# A nanobody against RimI, one side chain after another

A tyrosine stands out on the helical face of RimI, a bacterial enzyme that acetylates ribosomal protein S18. It offers a binder both an aromatic ring and a hydroxyl, beside a strip rich in acidic side chains.

The target sequence: MEIRLLRPDDANMYWDLRLEALSNNPEAFATSYEEAMSKEDPVREVSKRLADPDSFTFGAIWDDEIVGMMTLVTQETNKLKHAAHLIGVYVSPVVRNKGVGSQLLEKTIEKAKEEGYIEKINLSVVTSNESAIRLYEKAGFYTWGVEEKALKMHGDYYDEKHMTLDISDE

The starting nanobody: QVQLQESGGGLVQAGGSLRLSCAGSGRLSSMYILAWFRQAPGKEREFVSSILTRDDTIVYRDSVKGRFTIARDNAANAVYLQMNSLKPEDTAVYYCAAMEKGRGQFYWGQGTQVTVSS

Predicted complex (target, then binder):
Amino acid sequence: MEIRLLRPDDANMYWDLRLEALSNNPEAFATSYEEAMSKEDPVREVSKRLADPDSFTFGAIWDDEIVGMMTLVTQETNKLKHAAHLIGVYVSPVVRNKGVGSQLLEKTIEKAKEEGYIEKINLSVVTSNESAIRLYEKAGFYTWGVEEKALKMHGDYYDEKHMTLDISDE
Amino acid sequence: QVQLQESGGGLVQAGGSLRLSCAGSGRLSSMYILAWFRQAPGKEREFVSSILTRDDTIVYRDSVKGRFTIARDNAANAVYLQMNSLKPEDTAVYYCAAMEKGRGQFYWGQGTQVTVSS
């Protein structure tokens, strides 16, 4: 299994996993499965996003298939560029309990440190996702807030934890 | 190329049931996603239900959840949509759709008409 930065040519493989993620963990993503299924040319859109210099998407590749993904988003604005955001986190159940989430997170943090100007990584996670919260806490993320009713989906509300990892210096 | 053919449409009274079937020219079990869409006159085609074949995860459009059931039968090489408690707003042409792994786009069937009278 290989953990690497995805390139525009990985767009088809990424889209497969994106649809799996939206169907299995809809509360973890702002885009709905219905919206994704209605896109005219989703692979082209993904290819453009993978080429975006303000976005770094890591994939876990196993048997020529993507089985996990995680995206680090940076900001261009001078007042904001010290903070990056972690989004688009998903690990397929087929590789559950194999440390894939941990390996993706390690590579993503390493990338943030290499950029040199990033001082912290922010993320949001639904409070019910205990395994993800434990993963982030183990990596040194701390919770600074809980947003009640952060998401509304199918008439239900989901609260989110807002977490930060400081990476300025070891 | 995969060719898809729907059947089982027709006219039914509100509250009634229909079962749609979809047959494929290739192995449907080798597809990544099997889905049903529908299109009412003057409206855009809309998602109804899907099966992700890797783990059989099923998704329904909210307006049909609890009334419709998608299923597949690998031995028969078919996908079904059981539609119960039909309402006039379910009137549409129903399309079977399939996506190969890594394709990013669906193969589409020709569609079958479902008409629900009040």
């Amino acid at each position: 299994m290989e953990i690497r930065l995805l390139r525009p040519d990985d767009a088809n493989m990424y889209w497969d996993l994106r649809l799996e993620a939206l169907s299995n963990n809809p509360e973890a993503f702002a885009t709905s499965y219905e919206e994704a299924m209605s896109k005219e040319d989703p692979v082209r859109e993904v290819s453009k996003r993978l080429a975006d210099p303000d976005s770094f998407t890591f994939g876990a590749i196993w048997d020529d298939e993507i089985v996990g993904m995680m995206t680090l988003v940076t900001q261009e604005t001078n007042k904001l560029k010290h903070a990056a955001h972690l989004i688009g986190v998903y690990v397929s159940p087929v590789v559950r309990n194999k440390g894939v989430g941990s390996q993706l997170l390690e590579k993503t943090i390493e990338k943030a440190k290499e950029e040199g100007y990033i001082e912290k990584i922010n993320l949001s996670v639904v409070t019910s996702n205990e395994s993800a919260i434990r993963l982030y806490e183990k990596a040194g993320f701390y919770t600074w807030g809980v947003e009640e009713k952060a998401l509304k989906m199918h008439g239900d509300y989901y609260d989110e934890k807002h977490m930060t990892l400081d990476i300025s210096d070891e | 190329q995969v060719q898809l053919q729907e059947s089982g449409g027709g006219l039914v009274q509100a509250g009634g049931s229909l079962r749609l079937s979809c047959a494929g020219s290739g192995r449907l079990s080798s597809m990544y996603i099997l889905a049903w869409f529908r299109q009412a006159p003057g409206k855009e085609r809309e998602f109804v239900s899907s099966i992700l074949t890797r783990d059989d995860t099923i998704v329904y459009r909210d307006s049909v959840k609890g009334r419709f059931t998608i299923a597949r039968d690998n031995a028969a090489n078919a996908v079904y949509l059981q539609m119960n408690s039909l309402k006039p707003e379910d009137t549409a042409v129903y399309y079977c759709a399939a996506m190969e792994k890594g394709r990013g786009q669906f193969y589409w069937g020709q569609g079958t008409q479902v008409t629900v009278s009040s």

Numbering runs sequentially along each chain, rather than by an antibody scheme. The nanobody's CDR2 and framework covered that tyrosine, RimI's Tyr33, and nearby Met37, while CDR1 and CDR3 met RimI's Asp16. A script made each candidate by substitution in the template, the best design up to that point. Every structure and binding effect here was computed, and none was measured.

## The acidic strip and the target's Tyr33

The first candidate was K101R/R103T, in CDR3. Lys101 had formed a salt bridge with RimI's Glu65, while Arg103 only grazed the target's Asn12. On this prediction, the pair made binding stronger, and it became the template. Arg101 kept the bridge, and Thr103 brushed RimI's Asn12 and Val43. Arginine's broad charged tip may suit the glutamate, but the nearly unchanged contacts did not explain the gain.

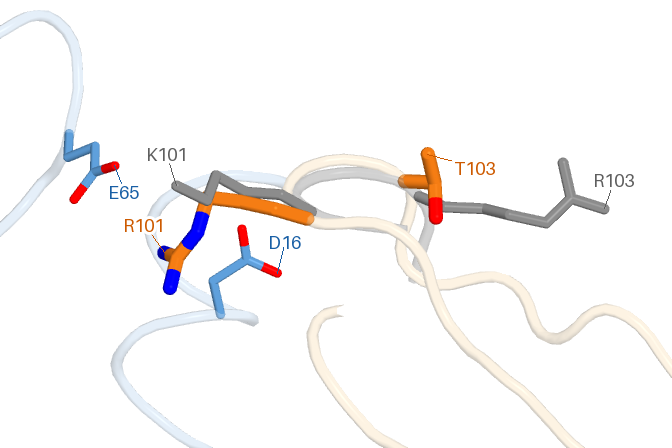
K101R/R103T near RimI's Asp16 and Glu65, with old side chains in gray, new ones in orange and target residues in blue. Here and below, any dashes link polar atoms that lie close in one sampled model; the description keeps to bonds found in a majority of the models.

Next came S50D/R101T. Ser50, in CDR2, had rested against RimI's Tyr33 and hydrogen-bonded to it, and Arg101 had paired with the target's Glu65. The substitutions left the predicted hold far looser than the template's. No reliable pose emerged. Adding a carboxylate and removing a positive charge could both hurt on this acidic surface.

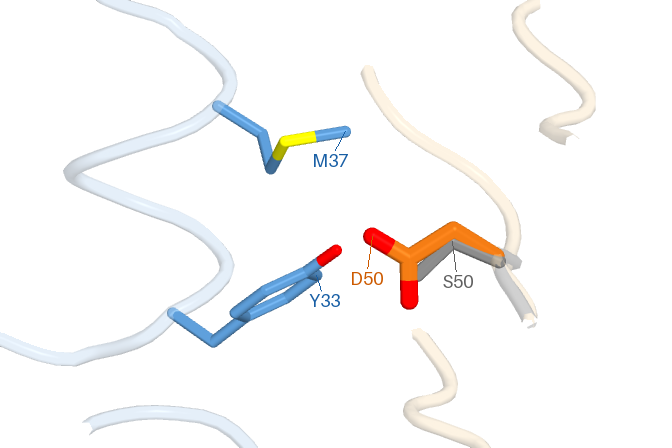
S50D laid onto the template's pose, beside RimI's Tyr33 and Met37.

Y32Q replaced a CDR1 tyrosine that lay against RimI's Asp16 and hydrogen-bonded to its backbone. In this variant, the modelled bond with the target was far weaker. The nanobody could not be placed with certainty, so the cause stayed unclear; this template may have relied on the ring for support.

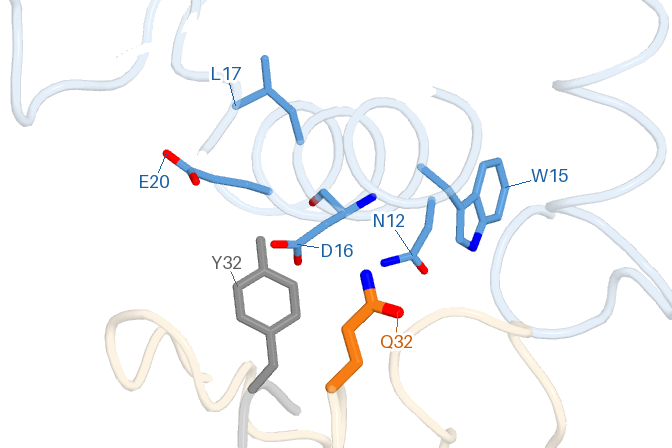
Y32Q near RimI's Asn12, Trp15, Asp16, Leu17 and Glu20.

S50G removed the side chain that hydrogen-bonded to the target's Tyr33. Put simply, the binder was predicted to stick less tightly. Gly50 made no lasting contact, although the binder's Arg54 gained a hydrogen bond to RimI's Ser92. The small serine hydroxyl was probably doing useful work.

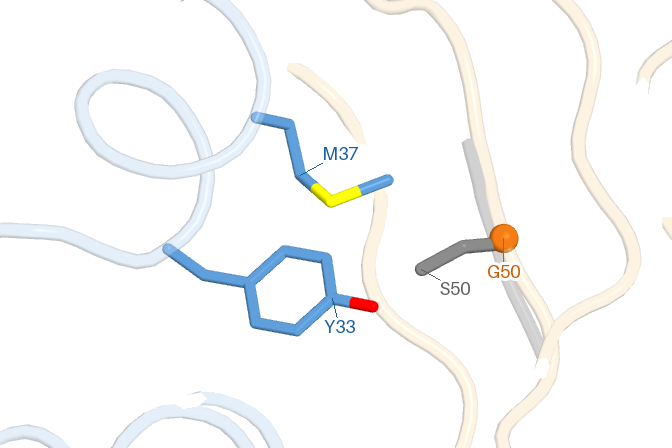
S50G beside RimI's Tyr33 and Met37.

S50T/G104D changed that same serine, along with a CDR3 glycine that skimmed RimI's Trp15 and Val43. The computed call was far worse. Thr50 preserved the serine's contacts, while Asp104 settled against the target's Pro42 and Val43, close to its Asp41. The binder's Met99 left RimI's Leu19, and its Gly102 lost a hydrogen bond to RimI's Asn12. Charge repulsion may have displaced CDR3, though threonine could have contributed.

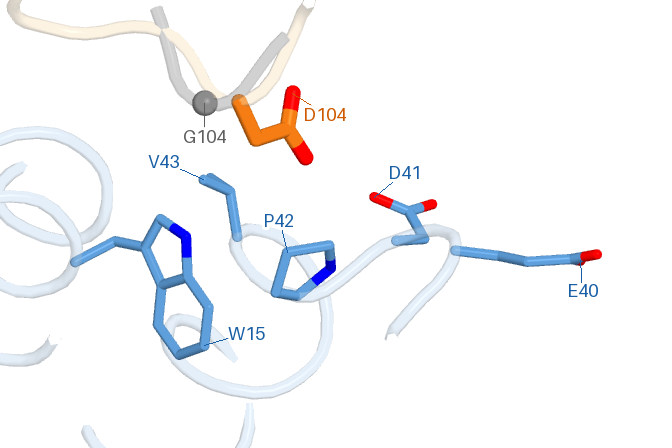
G104D among RimI's Trp15, Glu40, Asp41, Pro42 and Val43.

## The loops around the target's Asp16

M99K/E100A altered a methionine that leaned on RimI's Leu19 and a glutamate with no stable partner. The prediction was for stronger binding, and both substitutions entered the template. Lys99 formed a salt bridge with the target's Asp16, Ala100 lightly touched that residue, and the binder's Gly104 gained a backbone hydrogen bond to RimI's Asn12. Both substitutions made CDR3 more positive, which plausibly suited its acidic surroundings.

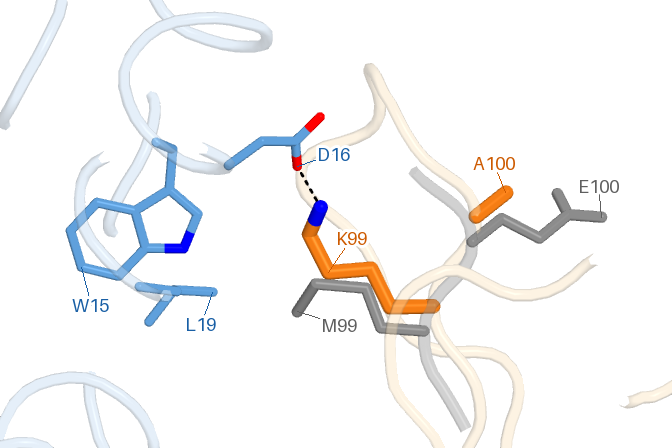
M99K/E100A beside RimI's Trp15, Asp16 and Leu19.

S50Y/R101Y put tyrosines in place of the binder's partners for RimI's Tyr33 and Glu65. This left the modelled grip far looser, with no dependable binding geometry. A ring may have been too large at position 50, and tyrosine at 101 could not form a salt bridge.

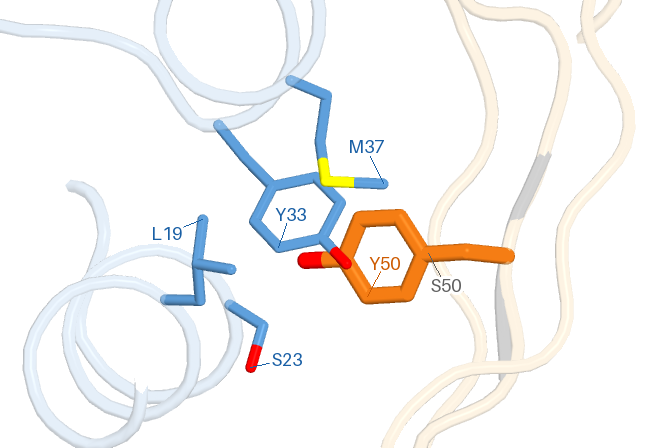
S50Y overlaid on the template's pose, near RimI's Leu19, Ser23, Tyr33 and Met37.

R101S/G102A changed the arginine paired with RimI's Glu65 and a glycine whose backbone hydrogen-bonded to the target's Asn12 and Asp16. The variant's predicted bond was far weaker than the template's, and its placement was uncertain. Either the missing charge or a methyl group crowding the backbone could have been responsible.

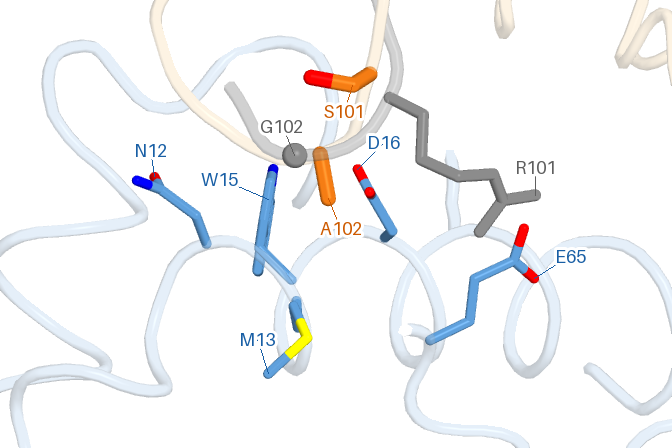
R101S/G102A laid onto the template's pose, near RimI's Asn12, Met13, Trp15, Asp16 and Glu65.

Y32K swapped out the tyrosine lying against the target's Asp16. In short, the nanobody was expected to stick far less tightly. Lys32 formed a salt bridge with RimI's Glu65 and abandoned Asp16. That glutamate already had partners in the template, so another probably added too little to repay the loss.

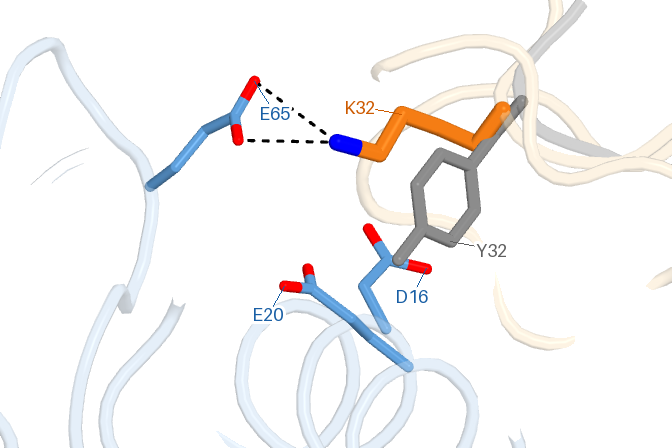
Y32K near RimI's Asp16, Glu20 and Glu65.

## CDR2 and its neighbor, CDR1

S50F/R54F replaced the serine at RimI's Tyr33 and an arginine that bridged to the target's Glu20 and Glu65, hydrogen-bonded to its Ser92 and touched its Val94. The predicted verdict was far worse. No trustworthy pose was found. Crowding at position 50 and lost charge pairing at 54 were both plausible causes.

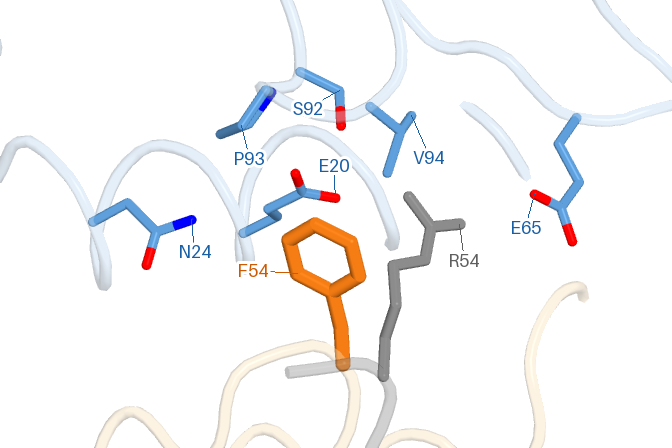
R54F near RimI's Glu20, Asn24, Glu65, Ser92, Pro93 and Val94.

D55N/V59I changed an aspartate just reaching RimI's Asn24 and a valine resting on its Ser23 and Tyr33. On this prediction, binding was about the same, and the template stayed. Both new residues kept the old contacts, while the binder's Thr57 slipped off the target's Ser23. These conservative swaps apparently fitted without adding anything useful.

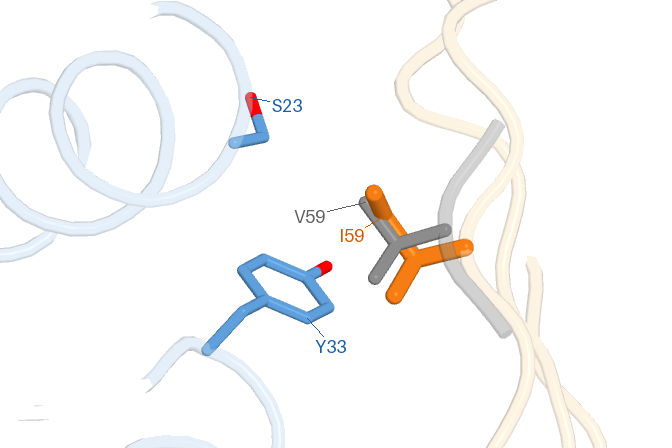
V59I beside RimI's Ser23 and Tyr33.

Y32Q then returned, now in a template carrying Lys99 and Ala100, with Tyr32 still against RimI's Asp16. It left the predicted hold tighter and was carried forward. Gln32 kept both the close contact and the hydrogen bond to that aspartate's backbone. The binder's Leu52 reached RimI's Ser23, its Arg101 reached RimI's Asp16, and its Asp62 no longer crowded RimI's like-charged Glu34. In exchange, the binder's Arg54 and Gly104 lost their links to the target's Glu20 and Asn12, respectively.

The same substitution had been far worse before M99K/E100A. Perhaps, once Lys99 anchored the target's Asp16, the ring was dispensable and a slimmer side chain let the loops settle.

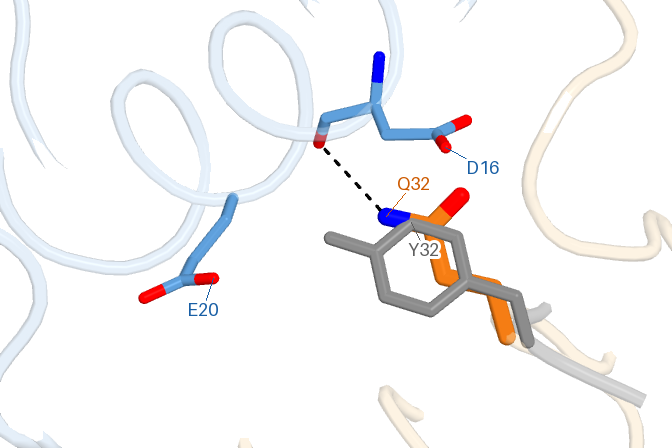
Y32Q beside RimI's Asp16 and Glu20.

## The CDR3 backbone and the CDR2 surface

V59I/G102V changed the valine on RimI's Ser23 and Tyr33 and the glycine hydrogen-bonded to its Asn12 and Asp16. In this variant, the computed bond was far weaker. Ile59 kept its contacts, but Val102 lost the backbone hydrogen bonds, and the binder's Arg101 came off the target's Asp16. Since V59I had been tolerated in an earlier pair, suspicion fell on the branched side chain at 102.

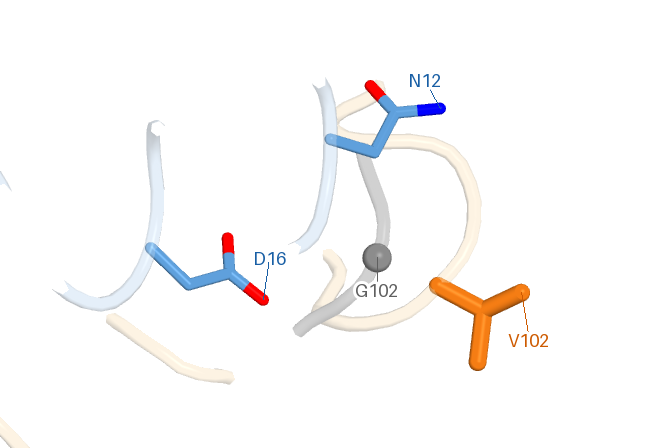
G102V beside RimI's Asn12 and Asp16.

K99R/G102D altered that glycine and the lysine touching RimI's Asp16 and Leu19. Put simply, the binder was predicted to stick far less tightly. Arg99 kept the lysine's contacts and added a hydrogen bond to the target's Asn12. Asp102 held on to Asn12 but lost RimI's Asp16, as did the binder's Arg101. Any side chain at 102 may disturb this close approach, although the arginine's share was unknown.

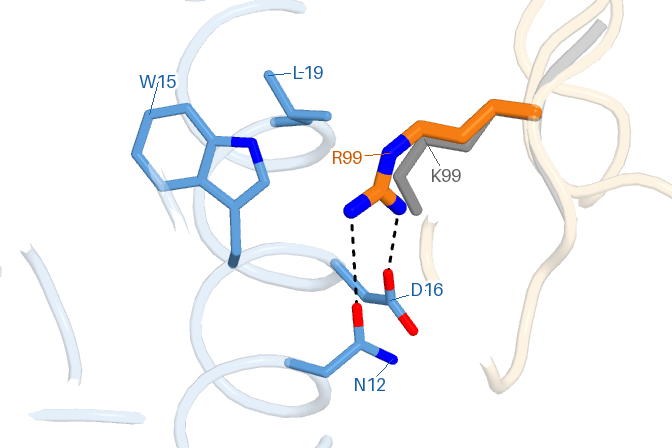
K99R among RimI's Asn12, Trp15, Asp16 and Leu19.

S50E/L52A replaced the serine at the target's Tyr33 and a leucine lying across its Glu20 and Ser23. The modelled call was far worse, and no convincing pose resulted. A long acidic side chain may have fitted poorly at 50, while alanine offered less surface at 52.

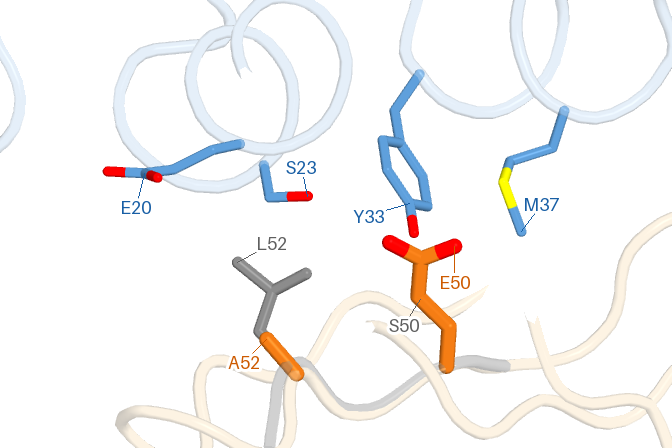
S50E/L52A overlaid on the template's pose, near RimI's Glu20, Ser23, Tyr33 and Met37.

A100N enlarged an alanine that only brushed RimI's Asp16. The prediction was for weaker binding. Asn100 made the same faint contact, so the interface offered no explanation; the loop's own shape may have been affected.

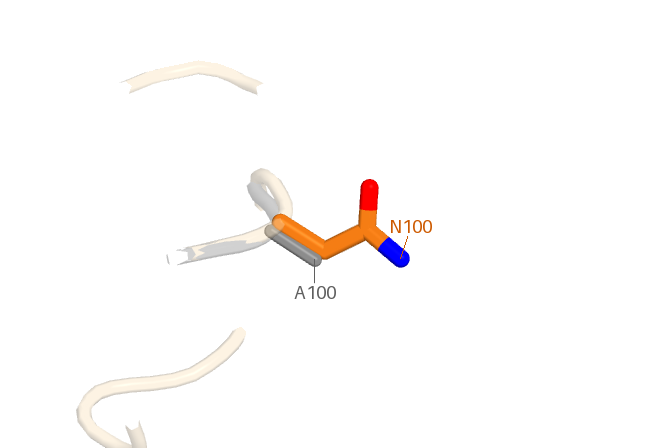
A100N, with no target residue close enough to be drawn.

L52F/R54Y changed the leucine on RimI's Glu20 and Ser23 and the arginine paired with its Glu65. The substitutions left the expected hold looser than the template's. Phe52 spread onto the target's Leu19 and Tyr33 too, and Tyr54 hydrogen-bonded to its Glu20. However, the salt bridge disappeared, and the binder's Thr57 lost RimI's Ser23 and Asn24. The extra aromatic surface apparently did not make up for those losses.

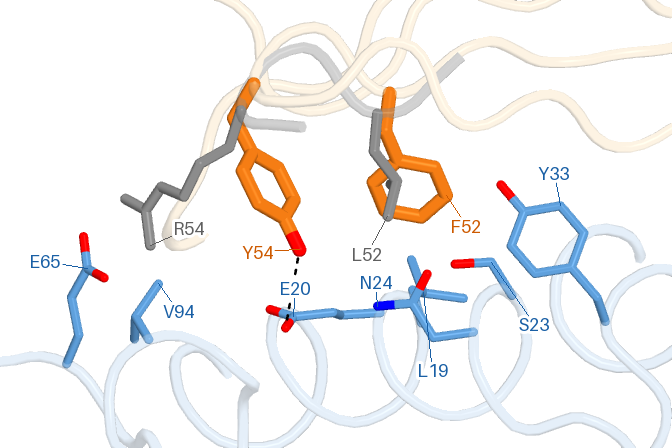
L52F/R54Y among RimI's Leu19, Glu20, Ser23, Asn24, Tyr33, Glu65 and Val94.

## What RimI asks of a binder

The best design carried Y32Q/M99K/E100A/K101R/R103T. It was predicted to bind far better than the starting nanobody, with a confidently modelled interface.

Its sequence: QVQLQESGGGLVQAGGSLRLSCAGSGRLSSMQILAWFRQAPGKEREFVSSILTRDDTIVYRDSVKGRFTIARDNAANAVYLQMNSLKPEDTAVYYCAAKARGTGQFYWGQGTQVTVSS

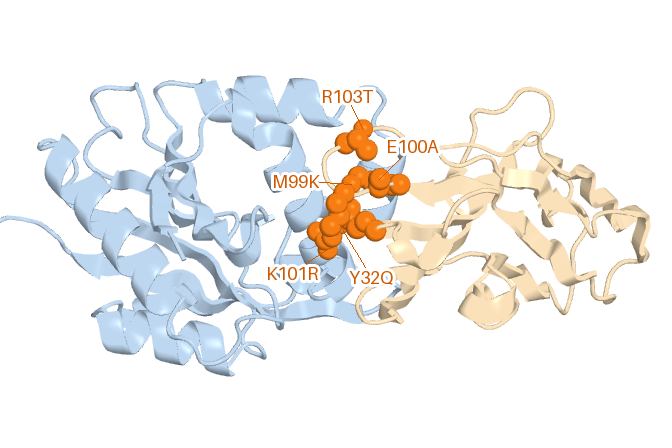
The final complex, with RimI in pale blue, the nanobody in pale orange and side chains that differ from the start as orange spheres.

The predictions favored positive charges placed at specific acids: the binder's Lys99 at RimI's Asp16, and its Arg54 and Arg101 at RimI's Glu65. They favored glycine at binder position 102, with its backbone against the target's Asn12 and Asp16, and alanine over asparagine at 100. Position 32 did best when it held the backbone of RimI's Asp16, with glutamine preferred only once Lys99 and Ala100 were present.

At the target's Tyr33, the models favored the small hydroxyl of Ser50, flanked by the binder's aliphatic Leu52 and Val59. The binder's Phe37, Phe47 and Phe106 covered RimI's Met37, and its Ile33 met RimI's Leu19. Around the rim, its Thr57, Arg61 and Asp62 paired with the target's Asn24, Glu34 and His154, respectively. None of these seven was varied, so their importance remained untested.

The predictions argued against replacing the binder's Ser50 or Gly102, removing its arginines at 54 or 101, putting lysine at 32, or adding acidic side chains to CDR3, though much of that evidence came from paired substitutions. On this surface, they favored keeping well-placed polar contacts over adding bulk.